# Designing a minibinder against HypA

The target was hydrogenase maturation factor HypA from a Calditrichota bacterium.

Target sequence: MHEMSIAMNILDIVERTAQVNGAAAVKDIFIDVGALAGVMIPSLEFGLEVAKRNTRARLAAIHIREIEGRGRCPTCGGTFPMGFYIEPCPQCEDSYLSMTSGNELRVREIEVEKN

Starting binder: QALASYRGFNAEALLRLLADDDDDDDDDDDEIEYTIEFWQDPDDPNIYYNNIDYRRTRPDGTTIELNLLVRIRQ

Modelled complex:
């Protein structure tokens, strides 16, 4: 359900965007998935292969980029890798990182052909 | 700074498609911000770009965003 629903929403965005641009086919779909987004990339890839059938994107190549989790410490202002939703600042006592990346789930780019 | 070469793009049609949800009356109170730009690739006259930045903010502060680049081969 989770990854399949995401895949279906992605293809809805792709199909609608292709339609308003007068595209005959979608060649490539570029997706950003944050490392902390709670999405299993292999499951999403499978869902996308299913969801793209019978659309302008049926032959599209799927490109998924994983975005590193990062956070900023409000005390020292430093930016650090972040592997967990709750993670202490590596340089400050009693401070916790505020996530600045890693929660992404988006279609970043598509390539289309008009014929 | 969108180029006139893409004047046929129907921004209103895209905005209607992006606003298509489960028909909740609260949608009428949403704040919508968008920027749509078009330009031709400087090195290949058969390639165009459509950059779509869209943000819909519901009254409770939650947002829906689309930040999408469409690369178009003619």
């Amino acid at each position: 359900m989770h990854e399949m629903s995401i895949a279906m929403n992605i293809l809805d965005i792709v199909e609608r965007t292709a339609q308003v641009n007068g595209a005959a086919a979608v060649k490539d779909i570029f997706i950003d998935v944050g490392a902390l987004a709670g999405v299993m990339i292999p499951s999403l890839e499978f869902g996308l292969e299913v969801a793209k059938r019978n659309t302008r994107a049926r032959l599209a190549a799927i490109h998924i980029r994983e975005i590193e989790g990062r956070g900023r410490c409000p005390t020292c202002g430093g930016t650090f890798p972040m592997g967990f939703y709750i993670e202490p600042c590596p340089q400050c006592e009693d401070s916790y990182l505020s996530m600045t990346s890693g929660n992404e789930l988006r279609v970043r780019e598509i390539e289309v052909e008009k014929n | 700074q969108a180029l006139a070469s893409y004047r046929g793009f129907n921004a209103e049609a895209l905005l209607r498609l992006l606003a298509d949800d489960d028909d909740d009356d609260d949608d009428d109170d949403d704040e919508i911000e968008y920027t749509i730009e078009f330009w031709q690739d400087p090195d290949d006259p058969n390639i165009y770009y459509n950059n779509i930045d869209y943000r819909r903010t519901r009254p409770d502060g939650t947002t829906i965003e689309l930040n999408l680049l469409v690369r178009i081969r003619q």

All structures, and all verdicts on whether a mutation helped, hurt or left binding alone, were computed rather than measured.

## Round 1: L17M+I72V

Leu17, in binder helix 2, met target Arg16 through packing and a backbone hydrogen bond. Ile72, in binder strand 3, lay against target Asn21, Val112 and Lys114. Under L17M+I72V, the predicted interface became much weaker, and the starting design remained the baseline. No reliable binding mode emerged. Valine may have underfilled its site, but either mutation could have been responsible.

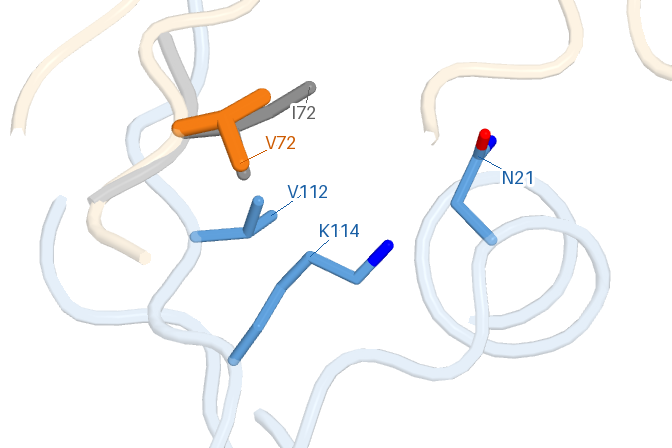
I72V beside target Asn21, Val112 and Lys114, with the old side chain gray, the new one orange and target residues blue. The close-ups each come from a single predicted structure, whose polar contacts are dashed; the text follows the consensus of the predictions, so the two can differ.

## Round 2: A13K+L17T

In binder helix 2, Ala13 grazed target Val20, while Leu17 leaned on target Arg16. The variant was expected to bind far more weakly than the baseline and was dropped. Its placement was uncertain. Threonine, short and β-branched, plausibly suited neither the helix nor the packing.

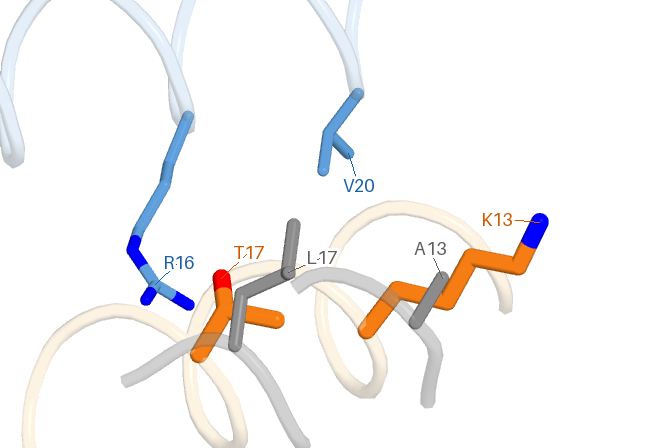
A13K+L17T with target Arg16 and Val20.

## Round 3: Y6Q+D20Y

Tyr6, in binder helix 1, brushed target Asn21 and Lys114, and Asp20, in helix 2, just reached target Arg16. These mutations produced no net change in predicted binding and were not kept. Binder Gln6 made no lasting contact, Tyr20 rested on target Arg16, and binder Leu17 gained target Val20. Small gains and losses may have cancelled.

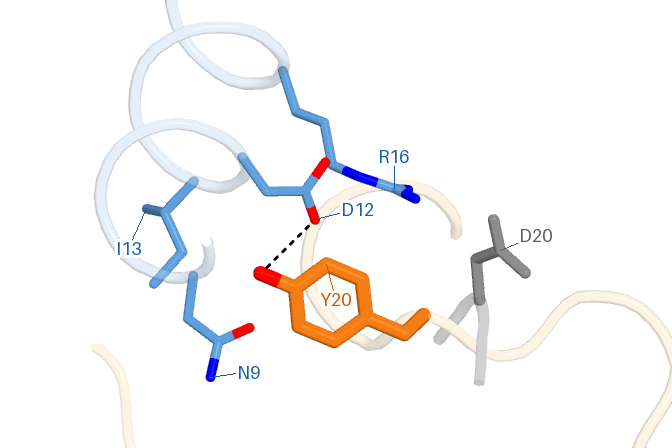
D20Y with target Asn9, Asp12, Ile13 and Arg16.

## Round 4: L18P+L69F

Leu18, in binder helix 2, skimmed target Arg16. Leu69, in strand 3, paired its backbone with target Arg108 and Ile110 and touched Glu109. Under L18P+L69F, the modelled interface weakened sharply, so the baseline stood. No dependable complex formed, perhaps because proline, lacking an amide hydrogen, disrupted the helix.

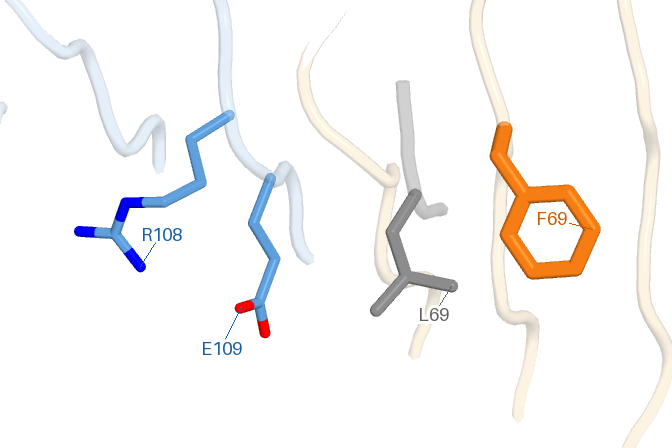
L69F with target Arg108 and Glu109.

## Round 5: P42E+N50L+L68I+L69Q

Binder loop residue Pro42 had no stable contact, while Asn50, in strand 2, hydrogen-bonded to target Asn21. Binder Leu68, beside the strand-pairing Leu69, sat against target Thr17, Val107 and Glu109. The variant was predicted to bind far more weakly and was discarded. It could not be placed reliably. Losing the Asn50 hydrogen bond was one possible cause among several.

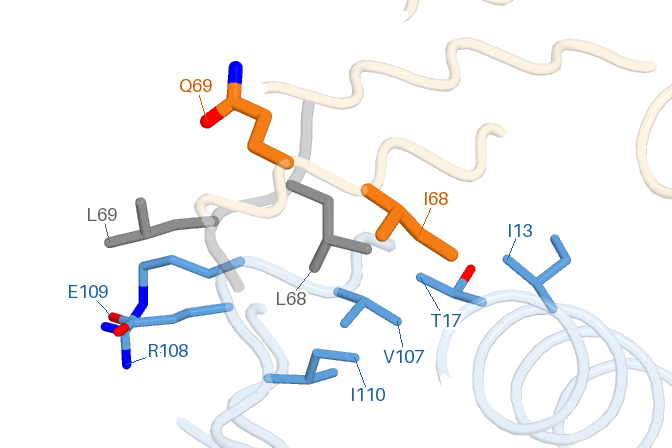
L68I+L69Q with target Ile13, Thr17 and Val107 through Ile110.

## Round 6: N67Q+L68V

In binder strand 3, Asn67 lightly touched target Val107 and Arg108, while Leu68 bridged the target's helix and strand. These mutations produced a loss in computed binding and were rejected. The bound arrangement was unresolved, but valine may have been too short for that bridge.

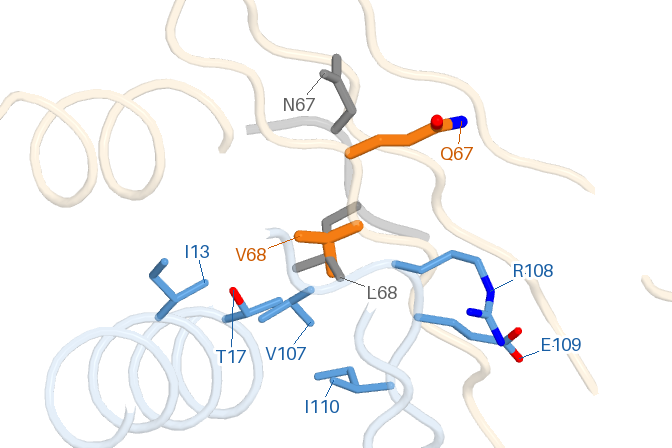
N67Q+L68V with target Ile13, Thr17 and Val107 through Ile110.

## Round 7: Y6F+L17I+L68F+V70T

Binder Val70, in strand 3, nestled against target Ile110 and Val112. It changed along with the peripheral Tyr6 and the packing residues Leu17 and Leu68. Under these mutations, the predicted interface became far weaker, leaving the baseline unchanged. No convincing complex emerged. Threonine's hydroxyl may have been costly among hydrophobic neighbors, though its effect was not isolated.

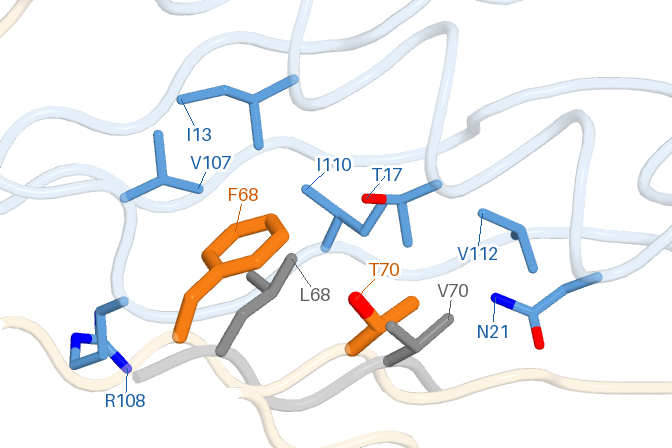
L68F+V70T with target residues including Thr17, Val107, Ile110 and Val112.

## Round 8: F38Q+N50F

Phe38, in binder strand 1, grazed target Asn21, the hydrogen-bond partner of binder Asn50. The variant was expected to bind much more weakly and was set aside. Its position was uncertain. Like leucine earlier, phenylalanine at position 50 offered no side-chain hydrogen bond, and removing Phe38 may also have loosened the fold.

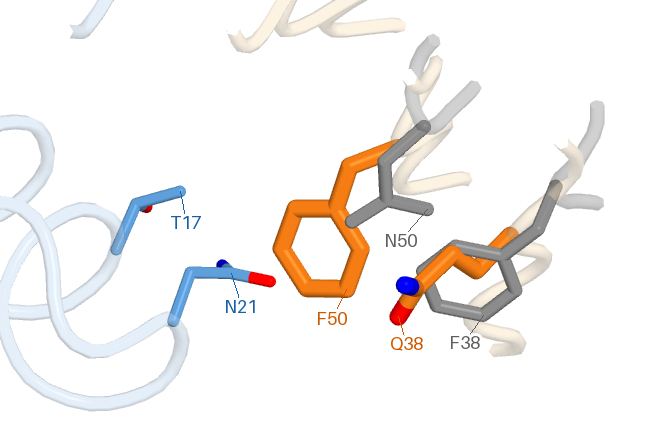
F38Q+N50F with target Thr17 and Asn21.

## Round 9: Y6Q+I72V

Binder Tyr6 brushed target Asn21 and Lys114, while binder Ile72 packed against both and target Val112. The pair produced a loss in predicted binding and was dropped. No trustworthy complex resulted. Because Y6Q had been tolerated alongside D20Y, suspicion fell on the smaller side chain at position 72.

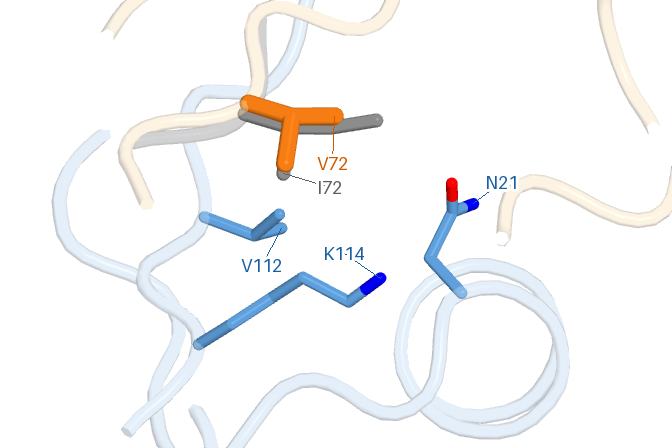
I72V with target Asn21, Val112 and Lys114.

## Round 10: L17F+D21F

Binder Leu17 contacted target Arg16, and binder loop residue Asp21 had no steady partner. Under L17F+D21F, the predicted interface became stronger, and this design became the baseline.

Phe17 covered target Asp12, Ile13 and Arg16, and Phe21 reached target Asn9 and Ile13. Elsewhere, binder Asn10 gained a backbone hydrogen bond with target Val20, Asn50 packed against target Asn21, and Leu66 met target Ile13. The rings probably helped by burying more of the target helix around the hydrophobic Ile13, though neither was tested alone.

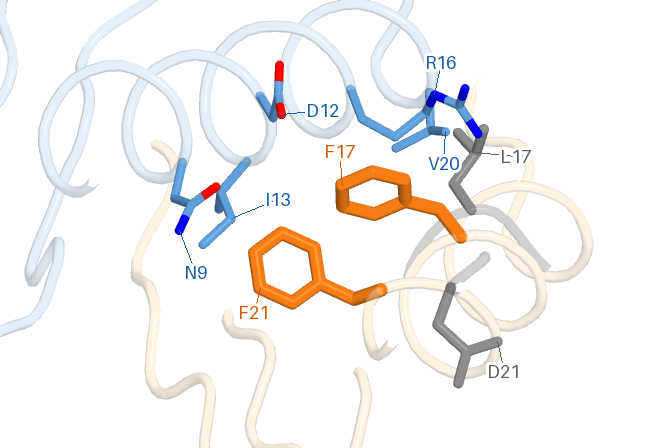
L17F+D21F with target Asn9, Asp12, Ile13, Arg16 and Val20.

## Round 11: Y6R+R7N+N10D+T35D

In binder helix 1, Tyr6 and Arg7 both grazed target Lys114. Binder loop residue Asn10 met target Val20 through packing and backbone bonding, while Thr35, in strand 1, had no regular contact. The variant was expected to bind more strongly and became the baseline.

Asn7 formed a backbone hydrogen bond to target Lys114, and Asp10 kept only its backbone bond with target Val20. Binder Arg6 and Asp35 made no steady contact. The new bond may have helped anchor the target's tail, but the credit could not be divided.

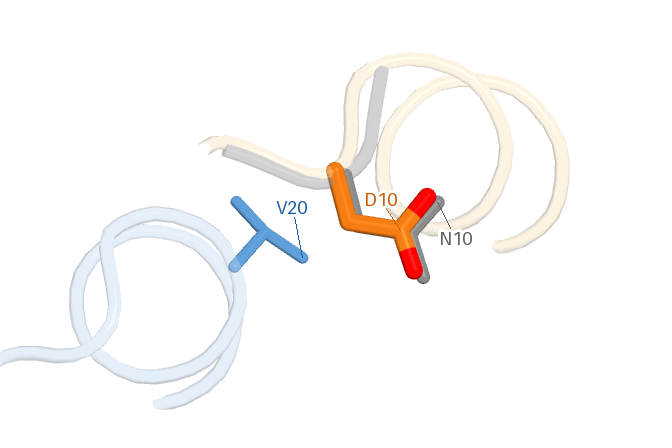
N10D with target Val20.

## Round 12: D10N+F17L

These reversions replaced binder Asp10, bonded to target Val20, and Phe17, spread over target Asp12, Ile13 and Arg16. They produced a loss in modelled binding and were not kept. Asn10 scarcely reached target Val20, and Leu17 held only target Arg16. Binder Phe21 lost target Asn9, and binder Leu66 lost target Ile13, suggesting that the ring at position 17 had supported neighboring contacts.

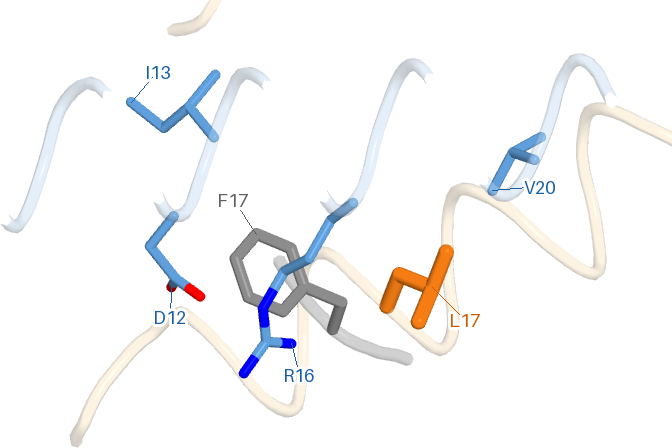
F17L with target Asp12, Ile13, Arg16 and Val20.

## Round 13: D10W+F17D+F21E+R73K

Binder Asp10, Phe17 and Phe21 lined the target helix. Arg73, in binder strand 3, formed a salt bridge with target Glu111 and backbone bonds with Val112 and Lys114. Under these mutations, the predicted interface became far weaker, and the baseline stayed. No clear binding mode remained. Carboxylates were probably poor replacements for rings beside target Ile13 and the acidic Asp12.

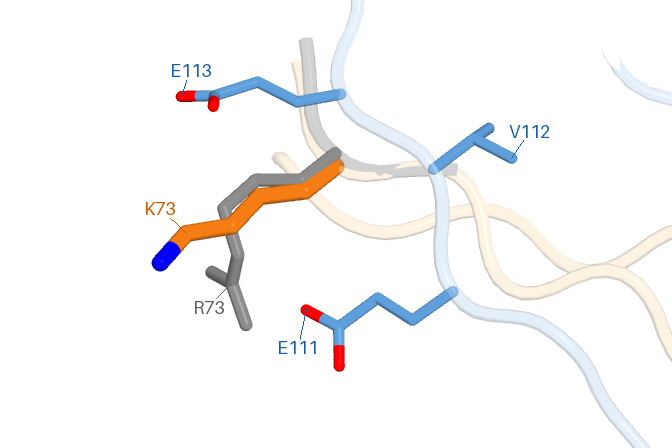
R73K with target Glu111, Val112 and Glu113.

## Round 14: I64F

Ile64, in binder strand 3, had no persistent contact with the target. The I64F variant was predicted to bind more strongly and became the baseline. Phe64 had no such contact either, so the contacts did not explain the gain.

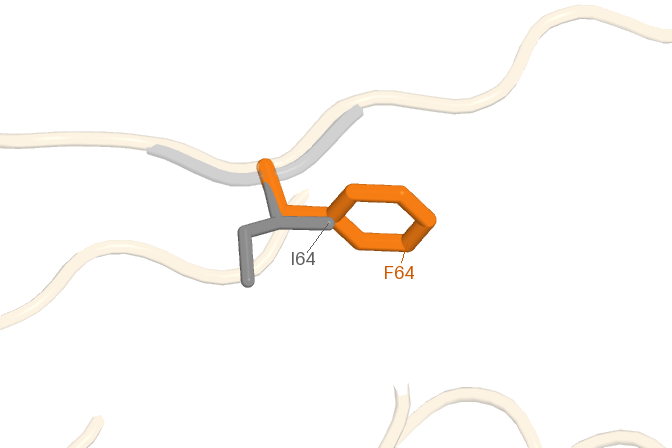
I64F, with no target residue near enough to draw.

## Round 15: F9L+D10E+F21N+V70P

Binder loop residue Phe9 lay on target Val20 and Asn21, Asp10 and Phe21 also held the target helix, and Val70 met target Ile110 and Val112. These mutations produced a large loss in predicted binding and were discarded. The binder found no reliable placement. Proline plausibly distorted the pairing strand, while losing both rings likely reduced packing.

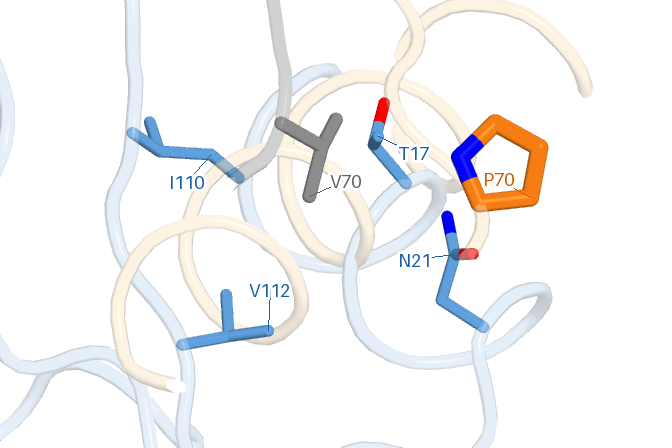
V70P, with the variant laid onto the earlier design's pose, beside target Thr17, Asn21, Ile110 and Val112.

## Round 16: F9S

Binder Phe9, covering target Val20 and Asn21, was changed alone. Under F9S, the computed interface became much weaker, so phenylalanine stayed. Ser9 made no lasting contact, and the backbone bonds from binder Asn7 to target Lys114 and binder Asp10 to target Val20 vanished. The ring apparently held this whole stretch against the target.

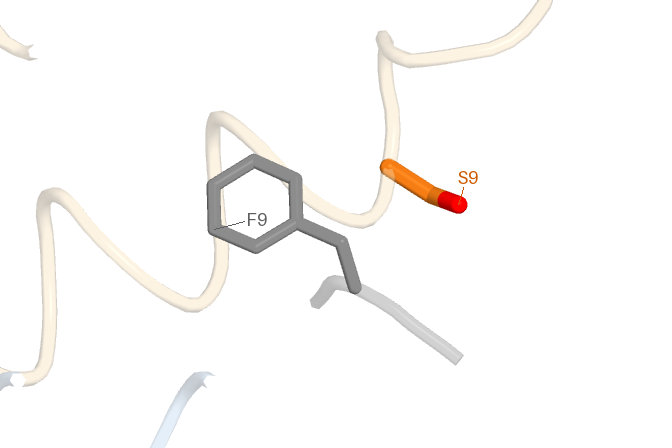
F9S, with the old binder laid onto the new pose and no target residue near enough to draw.

## Round 17: F17L+L68I

Binder Phe17 covered target Asp12, Ile13 and Arg16, and binder Leu68 touched target Thr17, Val107 and Glu109. The variant was expected to bind far more weakly and was rejected. Leu17 contacted target Arg16 and Val20, Ile68 met target Val107 and Ile110, and binder Phe21 traded target Asn9 for Arg16. Both mutations may have loosened the grip on the target helix.

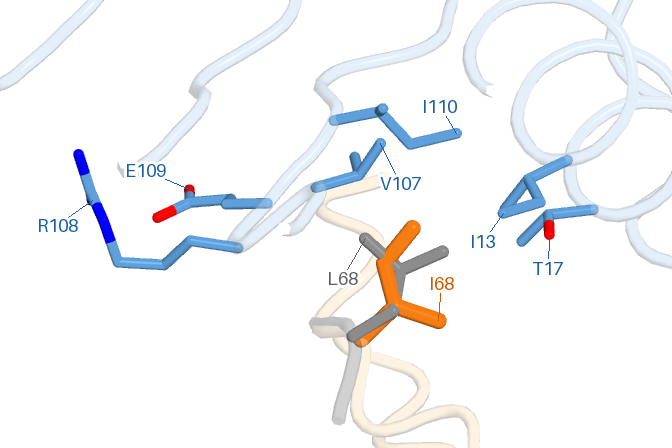
L68I with target Ile13, Thr17 and Val107 through Ile110.

## What HypA wanted from a binder

The best design came from round 14. It carried Y6R+R7N+N10D+L17F+D21F+T35D+I64F, had a confidently modelled interface, and was predicted to bind far better than the start.

Final binder: QALASRNGFDAEALLRFLADFDDDDDDDDDEIEYDIEFWQDPDDPNIYYNNIDYRRTRPDGTTFELNLLVRIRQ

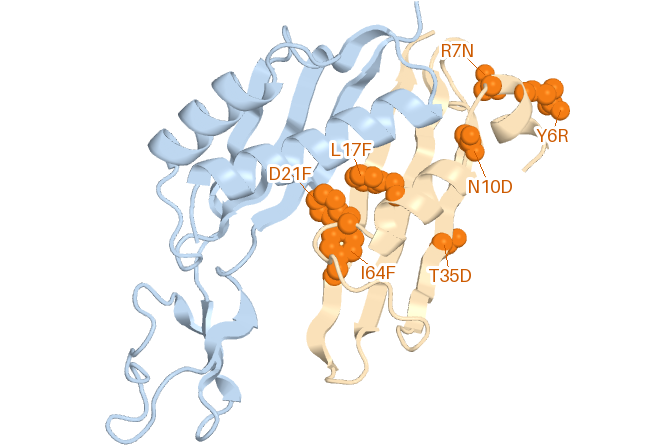
The final complex, with the target pale blue, the binder pale orange and side chains that differ from the start as orange spheres.

The predictions favored a binder strand paired with the target's Arg108 to Lys114 stretch through the backbones of Leu69, Arg71 and Arg73, with both binder arginines forming salt bridges to target Glu111. Hydrophobic packing came from binder Leu68, Val70 and Ile72.

Along the target helix, they favored binder Phe9 over target Val20 and Asn21, and aromatic rings at binder positions 17 and 21 around target Ile13, supported by binder Leu14 and Leu66. Binder Asn50 supplied a polar partner for target Asn21, while positions 7 and 10 added backbone bonds. Binder Phe64 was favored for reasons that remained unclear.

The clearest thing to avoid was a small polar residue at binder position 9. On evidence from combined mutations only, the predictions also disfavored proline in helix 2 or strand 3, acids at 17 and 21, hydrophobic residues at 50, replacing Leu68, and shortening Ile72.